# Nanobody design against a Mucilaginibacter DUF4468 protein

The target is a DUF4468 domain-containing protein from Mucilaginibacter.

Target sequence: MKGLMLLVAFAALATYNARAQKVYIGCPEKVNASANAGFLAQQPVDVVISDSRTIPAGAKIECQGTDVRQALQNFLRSEFPSCKMTLLPDTLSAPKPDRITIKIGIAAYQAILSKSEWTGSVGYRVTITDNRHQPGKKQSEEISNEVTRPNIFGYKAAKKCLFMSFDKSNQDLVSFIENTLKD

Starting nanobody, numbered sequentially along the chain: QVQLVESGGGPVEAGGSLRLSCAASGRTDGNFAMAWFRQAPGKEREFLSVLYWRAGRTSIADSVKGRFTMSRDPAKITVYLQMNGLKPEDTAVYYCAAKEVGSYFRASDPSEYDDWGQGTQVTVSS

Co-folded model of the target and the binder:
């Protein structure tokens, strides 16, 4: 009985430790924008950014006062500097008639350590509703990018894969916006 | 390491056009930024344009906006600089540069780039 309980406890602890992955949610770093000033110039666009992530217990959240919504908002303004972008509250608002509405749900923003590698993951659920013409158009896309790097110097590697995943997913987001709204 | 080879330079009359090419080879499997710079005699290298390879997105320096355009051919792993309305002031050696994108970087800073071509001479006559 004691030996079996010890073996079960040891196996449970070993299994728990092997399954308990370190999760890192770093400060979103600025990513390079191409600044497409001609795209949607002077066009009104409503933008809604929501965050529906489930944050694992014990995740290391490094940066207070900065969140992925704000970083993504800043990126979109940098990428489309001539667009009349209105950022609406994170509420369930129906797209308005005669308007463009871009809804972005943050599905993932994390790095996870597995074995000796960090994997950064950044994902969005995006819906664009273009009601400028009748009939209106609605397109959705799931964007997901992962980058894996060896665990060298701990969280420095995590930060790098998170940045690279963020950069890739932001590039894909911009491409989806442009392809969907190009006349 | 990425090897970069520029081509397409040469003499051209003022008001003319020229298209430069930069072919990349070697390790090209990452997310790369590729850029054009130029250097006139006695001057510092000047940033002209950057292309973010994965998405094909570009940024162009204000000084040449409207005259210069950067583009790519993904099949050839090649970037181009289309130069229109050339002026004697555009006379320079034109360089291609590349960097793997792993953090925010100042695209106009030559020290950010890991790999450089040998350069191609553009000479604009009056």
């Amino acid at each position: 009985m004691k030996g079996l309980m010890l073996l079960v406890a040891f196996a449970a602890l070993a299994t728990y430790n092997a399954r308990a992955q370190k999760v890192y949610i770093g400060c979103p770093e600025k990513v390079n924008a191409s600044a497409n000033a001609g795209f949607l110039a002077q066009q009104p666009v409503d933008v809604v950014i929501s965050d529906s992530r489930t944050i694992p217990a014990g995740a290391k959240i490094e940066c207070q006062g900065t969140d992925v919504r704000q970083a993504l908002q800043n990126f979109l303004r940098s990428e489309f500097p001539s667009c009349k972008m209105t950022l609406l509250p994170d509420t369930l608002s129906a797209p308005k008639p005669d308007r463009i509405t871009i809804k972005i749900g943050i599905a993932a923003y994390q790095a996870i350590l597995s074995k000796s590698e960090w994997t950064g993951s950044v994902g969005y659920r995006v819906t664009i509703t273009d009601n400028r013409h009748q009939p209106g158009k609605k397109q959705s896309e799931e964007i997901s990018n992962e980058v894996t790097r060896p665990n060298i110097f701990g969280y420095k590697a995590a930060k790098k894969c998170l940045f690279m995943s963020f950069d890739k997913s932001n590039q894909d987001l911009v491409s989806f916006i442009e392809n969907t709204l190009k006349d | 390491q990425v090897q970069l080879v520029e081509s397409g330079g040469g003499p051209v009359e003022a008001g003319g056009s020229l298209r430069l090419s930069c072919a990349a080879s070697g390790r090209t499997d990452g997310n790369f930024a590729m850029a054009w710079f130029r250097q006139a005699p006695g001057k510092e290298r000047e940033f002209l344009s950057v292309l973010y390879w994965r998405a094909g997105r570009t940024s162009i320096a204000d000084s040449v906006k409207g005259r210069f355009t950067m583009s790519r051919d993904p099949a050839k792993i090649t970037v181009y600089l289309q130069m229109n309305g050339l002026k004697p002031e555009d006379t320079a050696v034109y360089y291609c540069a590349a960097k793997e994108v792993g953090s925010y970087f100042r695209a106009s800073d030559p020290s950010e780039y890991d790999d450089w071509g040998q350069g191609t001479q553009v000479t604009v006559s009056s």

All structures and binding outcomes here are computed predictions, not measurements.

## Round 1

The edits are tyrosine in place of Ala55 (CDR2) and arginine in place of Ser103 (CDR3). Ala55 rests against target Gln171, while Ser103 grazes target Asn32 and Phe163.

Predicted binding with these edits worsens, and the starting design remains the parent sequence. The variant cannot be placed reliably. Tyrosine may crowd the target helix, or arginine may be repelled by nearby target Lys160.

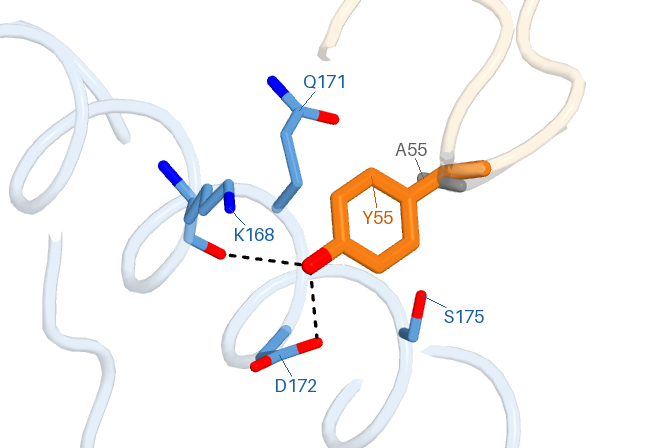
Tyrosine in place of Ala55 near target Gln171 and Asp172, with the old side chain gray, the new one orange and target residues blue. In every panel, a dashed line is a polar contact in that particular model; the text follows the consensus of the predictions, so the two can differ.

## Round 2

CDR3 receives serine in place of Gly102 and glutamate in place of Ser103. Gly102 lightly touches target Lys160, Phe163 and Met164, and Ser103 skims target Asn32 and Phe163.

Carrying both edits, the binder is predicted to bind better than the parent sequence, which it replaces. Ser102 settles against target Met164, and Glu103 forms a salt bridge with target Lys160. Closer packing and charge pairing along this helix could each contribute.

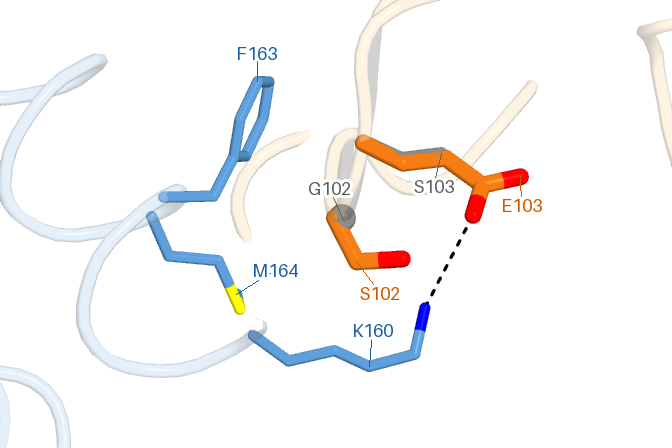
Serine in place of Gly102 and glutamate in place of Ser103, with target Lys160, Phe163 and Met164.

## Round 3

This round puts leucine in place of Tyr52 (CDR2) and serine in place of Tyr104 (CDR3). Both tyrosines lie against one target loop, Tyr52 at Asn32 and Ser34, and Tyr104 along Lys30, Val31 and Asn32.

For this variant, predicted affinity declines sharply, and the edits are dropped. No dependable binding mode emerges. Removing both rings probably strips away much of the surface that holds the loop.

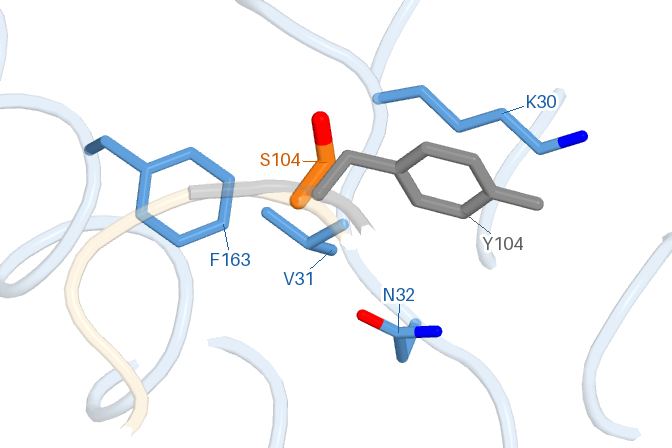
Serine in place of Tyr104, overlaid on the parent pose near target Lys30, Val31 and Asn32.

## Round 4

The edits are serine in place of Glu103, which pairs with target Lys160, and arginine in place of Tyr104, which covers target Lys30 to Asn32.

Together they likely disfavor complex formation strongly, so neither is kept. The binder's position is uncertain. Reverting to serine forfeits the salt bridge, but the starting design tolerates Ser103, so suspicion also falls on arginine, which trades a flat ring for a positive charge near target Lys30.

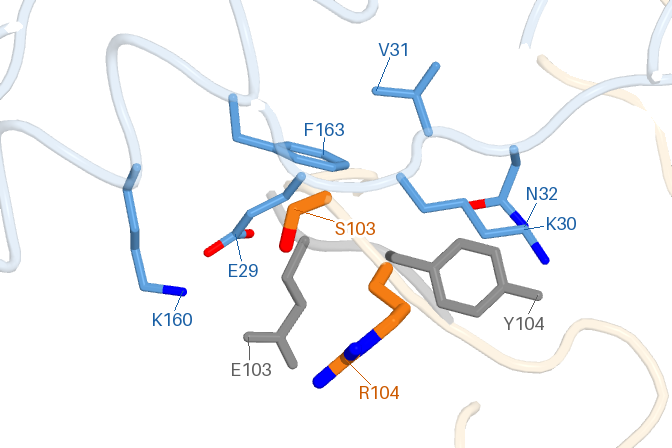
Arginine in place of Tyr104 and serine in place of Glu103, overlaid on the parent pose near target Lys30 and Lys160.

## Round 5

Here the binder has tyrosine in place of Arg54 (CDR2) and isoleucine in place of Glu103, the partner of target Lys160. Arg54 forms a salt bridge with target Asp172 and hydrogen bonds with target Asn145 and the Lys168 backbone, but also presses close to that lysine's positive charge.

Modelled binding with this pair worsens greatly, and the parent sequence stands. The prediction settles on no clear arrangement. A rigid ring may fit poorly at 54, and isoleucine cannot pair with a lysine.

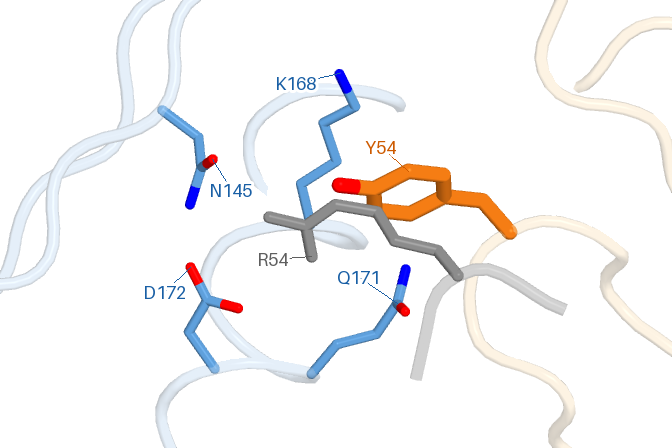
Tyrosine in place of Arg54, with target Asn145, Lys168, Gln171 and Asp172.

## Round 6

The edits are serine in place of Arg54 and tyrosine in place of Val101 (CDR3). Arg54 bonds with target Asn145 and Asp172 and lies against Lys168, while Val101 only brushes target Phe163, Met164 and Asp167.

Carrying these edits, the binder is predicted to bind far better, and it becomes the parent sequence. Tyr101 lies against target Phe163 and Asp167 and hydrogen-bonds to the aspartate. Ser54 gives up the arginine's bonds and just reaches target Lys168 and Gln171. In CDR1, Asn31 gains contact with target Met164 and Lys168, including a hydrogen bond to the Met164 backbone, while binder Arg57 stops resting on target Ser34.

The gain plausibly reflects fuller coverage of the helix, relief of repulsion near target Lys168, or both.

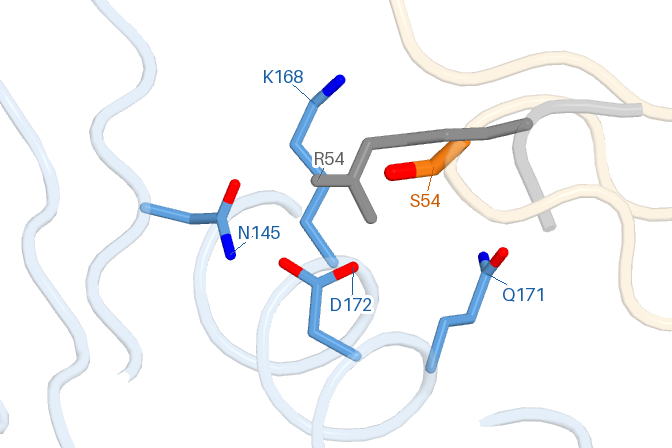
Serine in place of Arg54, with target Asn145, Lys168, Gln171 and Asp172.

## Round 7

This round tests asparagine in place of Tyr52 and arginine in place of Ser102. Tyr52 contacts target Asn32, and Ser102 sits against target Lys160 and Met164.

For this variant, computed affinity falls steeply, and the edits are discarded. The complex is poorly defined. Asparagine, like leucine earlier, lacks the ring that may be needed at 52, and arginine brings bulk and like charge toward target Lys160.

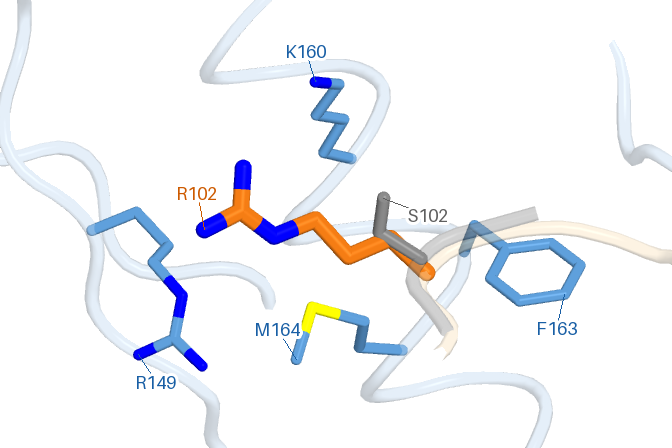
Arginine in place of Ser102, overlaid on the parent pose near target Arg149, Lys160 and Met164.

## Round 8

The edits are arginine in place of Thr58 (CDR2) and valine in place of Glu103. Thr58 grazes target Ser34. In the current parent sequence, Glu103 lacks its earlier salt bridge and only skims target Glu29 and Phe163.

The pair likely disfavors complex formation by a wide margin and is not retained. Arg58 still grazes target Ser34, and Val103 keeps a faint contact with target Phe163. These small contact changes do not explain the loss.

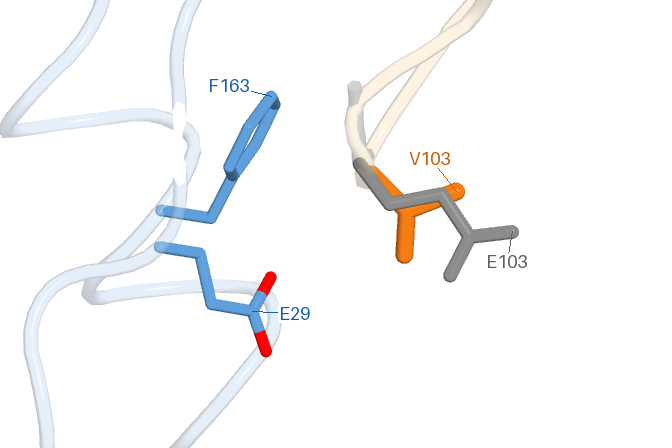
Valine in place of Glu103, with target Glu29 and Phe163.

## Round 9

The binder receives aspartate in place of Asn31 and glutamine in place of Arg57 (CDR2). Asn31 hydrogen-bonds to target Asp167 and the Met164 backbone. Arg57 forms salt bridges with target Glu79 and Glu178, hydrogen-bonds to Ser175 and leans on Gln171 and Val174.

Predicted binding with these edits worsens markedly, and both are dropped. No trustworthy placement is found. Aspartate cannot donate the amide's hydrogen bonds and probably repels target Asp167, while neutral glutamine cannot form salt bridges.

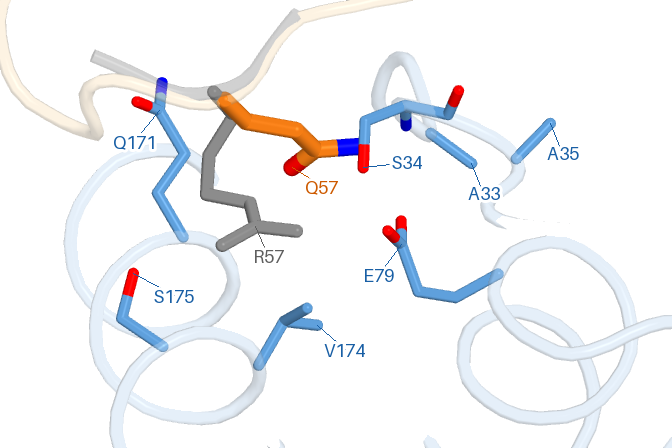
Glutamine in place of Arg57, overlaid on the parent pose near target Glu79, Val174 and Ser175.

## Round 10

CDR2 receives glycine in place of Ser54 and serine in place of Gly56. Both original residues lightly touch target Gln171, and Ser54 also reaches target Lys168.

Carrying these edits, the binder is expected to bind far worse than the parent sequence, which is retained. Gly54 grazes target Gln171, and Ser56 makes no lasting contact. Binder Tyr52 gains a hydrogen bond to target Asn32, and binder Arg57 and Thr58 engage target Ser34. The added contacts do not account for the decline; moving the glycine may strain the CDR2 turn.

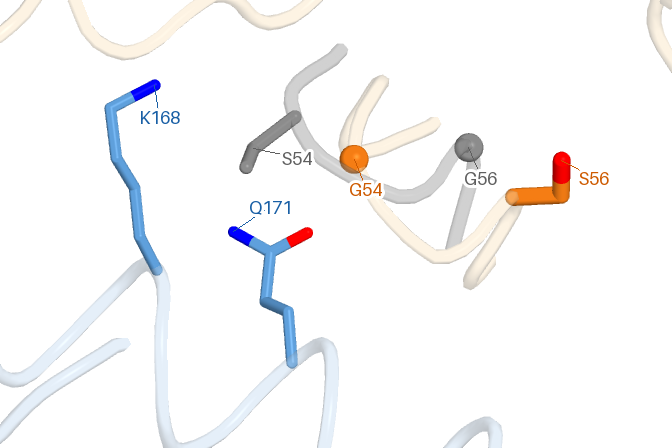
Glycine in place of Ser54 and serine in place of Gly56, with target Lys168 and Gln171.

## Round 11

The edits are proline in place of Gly56, which brushes target Gln171, and phenylalanine in place of Tyr101, which contacts target Phe163 and hydrogen-bonds to Asp167.

For this variant, predicted affinity declines heavily, and the parent sequence is unchanged. The binding mode is unresolved. Phenylalanine lacks the hydroxyl suited to target Asp167, but proline's backbone restriction could equally be responsible.

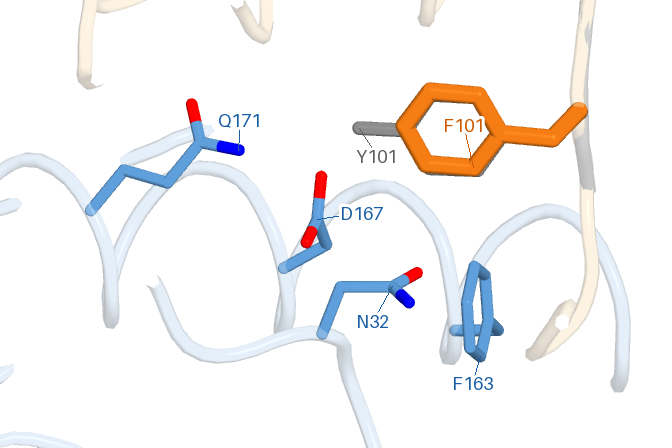
Phenylalanine in place of Tyr101, with target Phe163 and Asp167.

## Round 12

This round puts tryptophan in place of Arg57 and tyrosine in place of Phe105 (CDR3). Arg57 pairs with target Glu79 and Glu178, while Phe105 rests against target Asn32 and hydrogen-bonds to it through the binder backbone.

These edits likely disfavor complex formation strongly and are discarded. The binder takes no well-defined position. Tryptophan, like glutamine, presumably leaves the acidic pair without a countercharge; the hydroxyl at 105 cannot be judged separately.

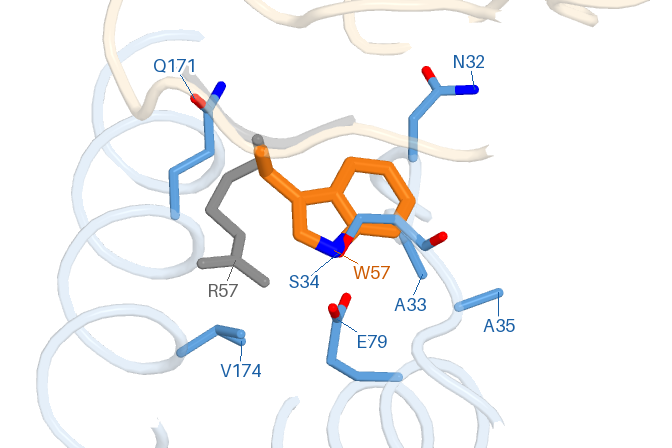
Tryptophan in place of Arg57, overlaid on the parent pose near target Ser34, Glu79 and Val174.

## Round 13

The edits are arginine in place of Ser59 (CDR2) and glycine in place of Tyr104. Ser59 nestles against target Ser34 and hydrogen-bonds to its backbone, and Tyr104 spans target Lys30 to Asn32.

Computed binding with these edits worsens severely, so neither is carried forward. The placement is unreliable. Arginine may be too long for the serine's close approach, and glycine leaves nothing to cover the loop.

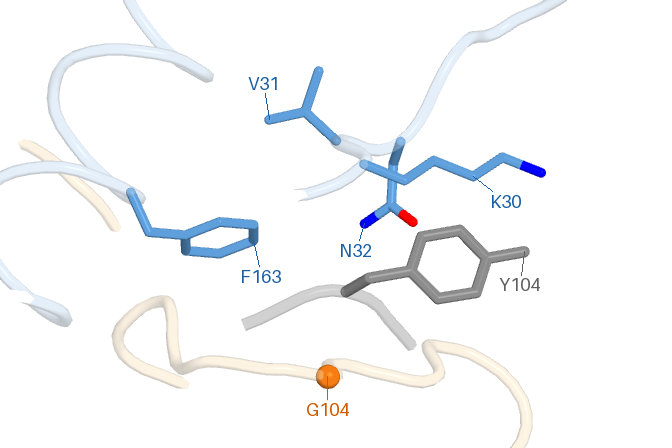
Glycine in place of Tyr104, with target Lys30, Val31 and Asn32.

## Round 14

CDR3 receives histidine in place of Tyr104 and tyrosine in place of Phe105. The original rings meet target Asn32, with Tyr104 extending over target Lys30 and Val31.

Carrying this pair, the binder is predicted to bind much worse than the parent sequence, which stays. No convincing complex results. Although both positions remain aromatic, histidine may cover too little, or the added hydroxyl may fit poorly.

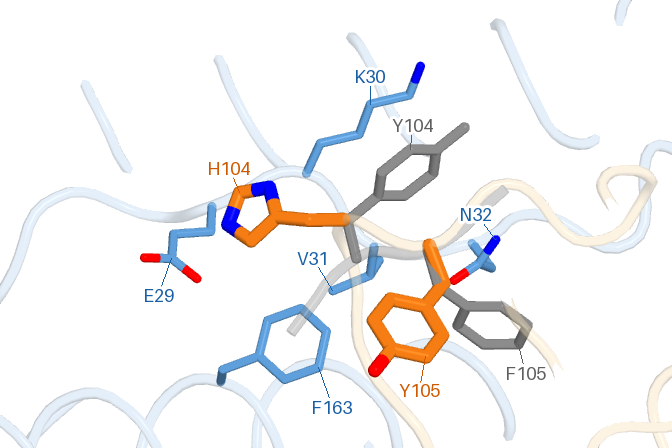
Histidine in place of Tyr104 and tyrosine in place of Phe105, overlaid on the parent pose near target Lys30 to Asn32.

## Round 15

The edits are phenylalanine in place of Tyr104 and tyrosine in place of Phe105, exchanging the rings that lie along target Lys30 to Asn32.

For this variant, expected affinity declines sharply, and the exchange is dropped. The binder's orientation is again uncertain. Only a hydroxyl moves, suggesting that it is needed at 104, unwelcome at 105, or both.

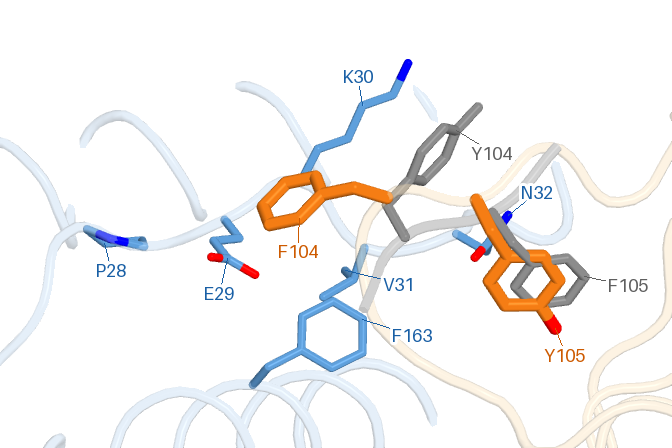
Phenylalanine in place of Tyr104 and tyrosine in place of Phe105, overlaid on the parent pose near target Glu29 to Asn32.

## Round 16

This round tests phenylalanine in place of Glu103, which skims target Glu29 and Phe163, and histidine in place of Tyr104, which covers target Lys30 to Asn32.

The combination likely disfavors complex formation greatly and is not kept. Phe103 meets target Glu29, while His104 contacts target Lys30 and hydrogen-bonds to Asn32. The binder shifts, however: Asn31 loses its hold on target Lys168 and the Met164 backbone, and Ser102 leaves target Met164. The new loop contacts appear to come at the expense of the helix.

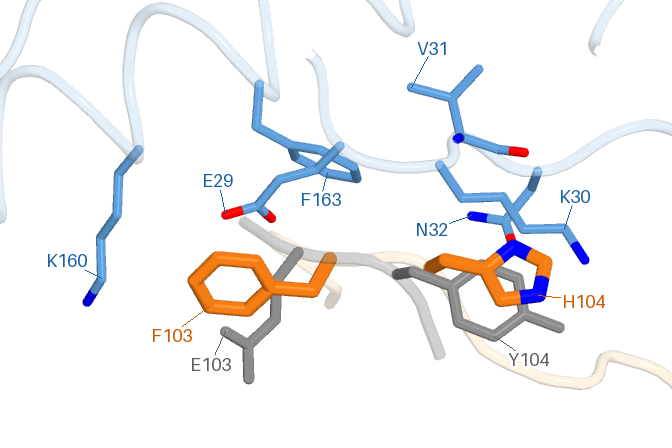
Histidine in place of Tyr104 and phenylalanine in place of Glu103, with target Glu29 to Asn32, Lys160 and Phe163.

## Round 17

The edits are threonine in place of Asn31, which contacts target Met164, Asp167 and Lys168, and arginine in place of Gly56, which brushes target Gln171.

Predicted binding with these edits worsens greatly, and both are discarded. No reliable structure of the complex emerges. Threonine may be too short to reproduce the amide's hydrogen bonds, and position 56 may need glycine's flexibility.

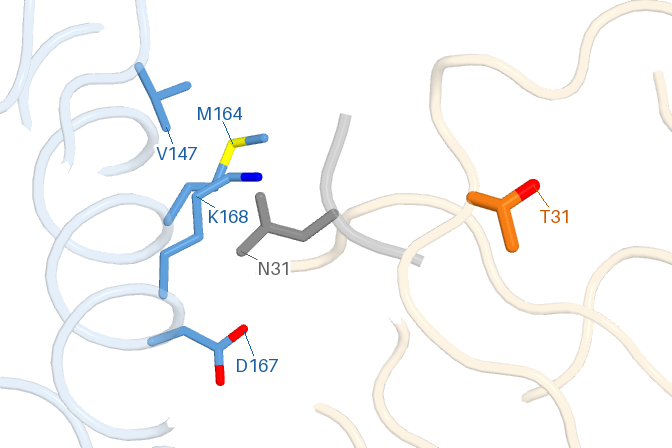
Threonine in place of Asn31, overlaid on the parent pose near target Met164, Asp167 and Lys168.

## Final design and target preferences

The best design comes from round 6 and carries Ser54, Tyr101, Ser102 and Glu103. It is predicted to bind far better than the starting nanobody, with a confidently modelled interface.

Final sequence: QVQLVESGGGPVEAGGSLRLSCAASGRTDGNFAMAWFRQAPGKEREFLSVLYWSAGRTSIADSVKGRFTMSRDPAKITVYLQMNGLKPEDTAVYYCAAKEYSEYFRASDPSEYDDWGQGTQVTVSS

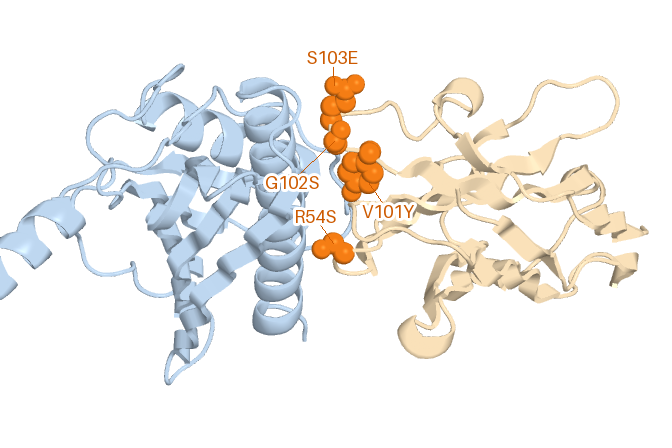
The final complex, with the target pale blue, the binder pale orange and side chains that differ from the start as orange spheres.

Because every round pairs edits, individual preferences are inferred. Along the target helix from Lys160 to Lys168, the predictions favor a hydrogen-bond-donating amide at binder position 31, tyrosine at 101 to meet target Phe163 and Asp167, and a small serine at 102. They favor arginine at 57 opposite target Glu79 and Glu178, preceded by the compact Ser54, Ala55 and Gly56 beside target Gln171. The target loop from Lys30 to Ser34 is best served by binder Tyr52, Tyr104 and Phe105, with Ser59 bonding to its backbone. Glutamate is preferred at 103, although its salt bridge does not persist.

The predictions discourage positive charge near target Lys30, Lys160 and Lys168, negative charge facing target Asp167, bulk in the CDR2 turn, loss of Gly56 and hydrophobic residues at 103. Even conservative changes to the rings at 104 and 105 fare poorly in the combinations tried.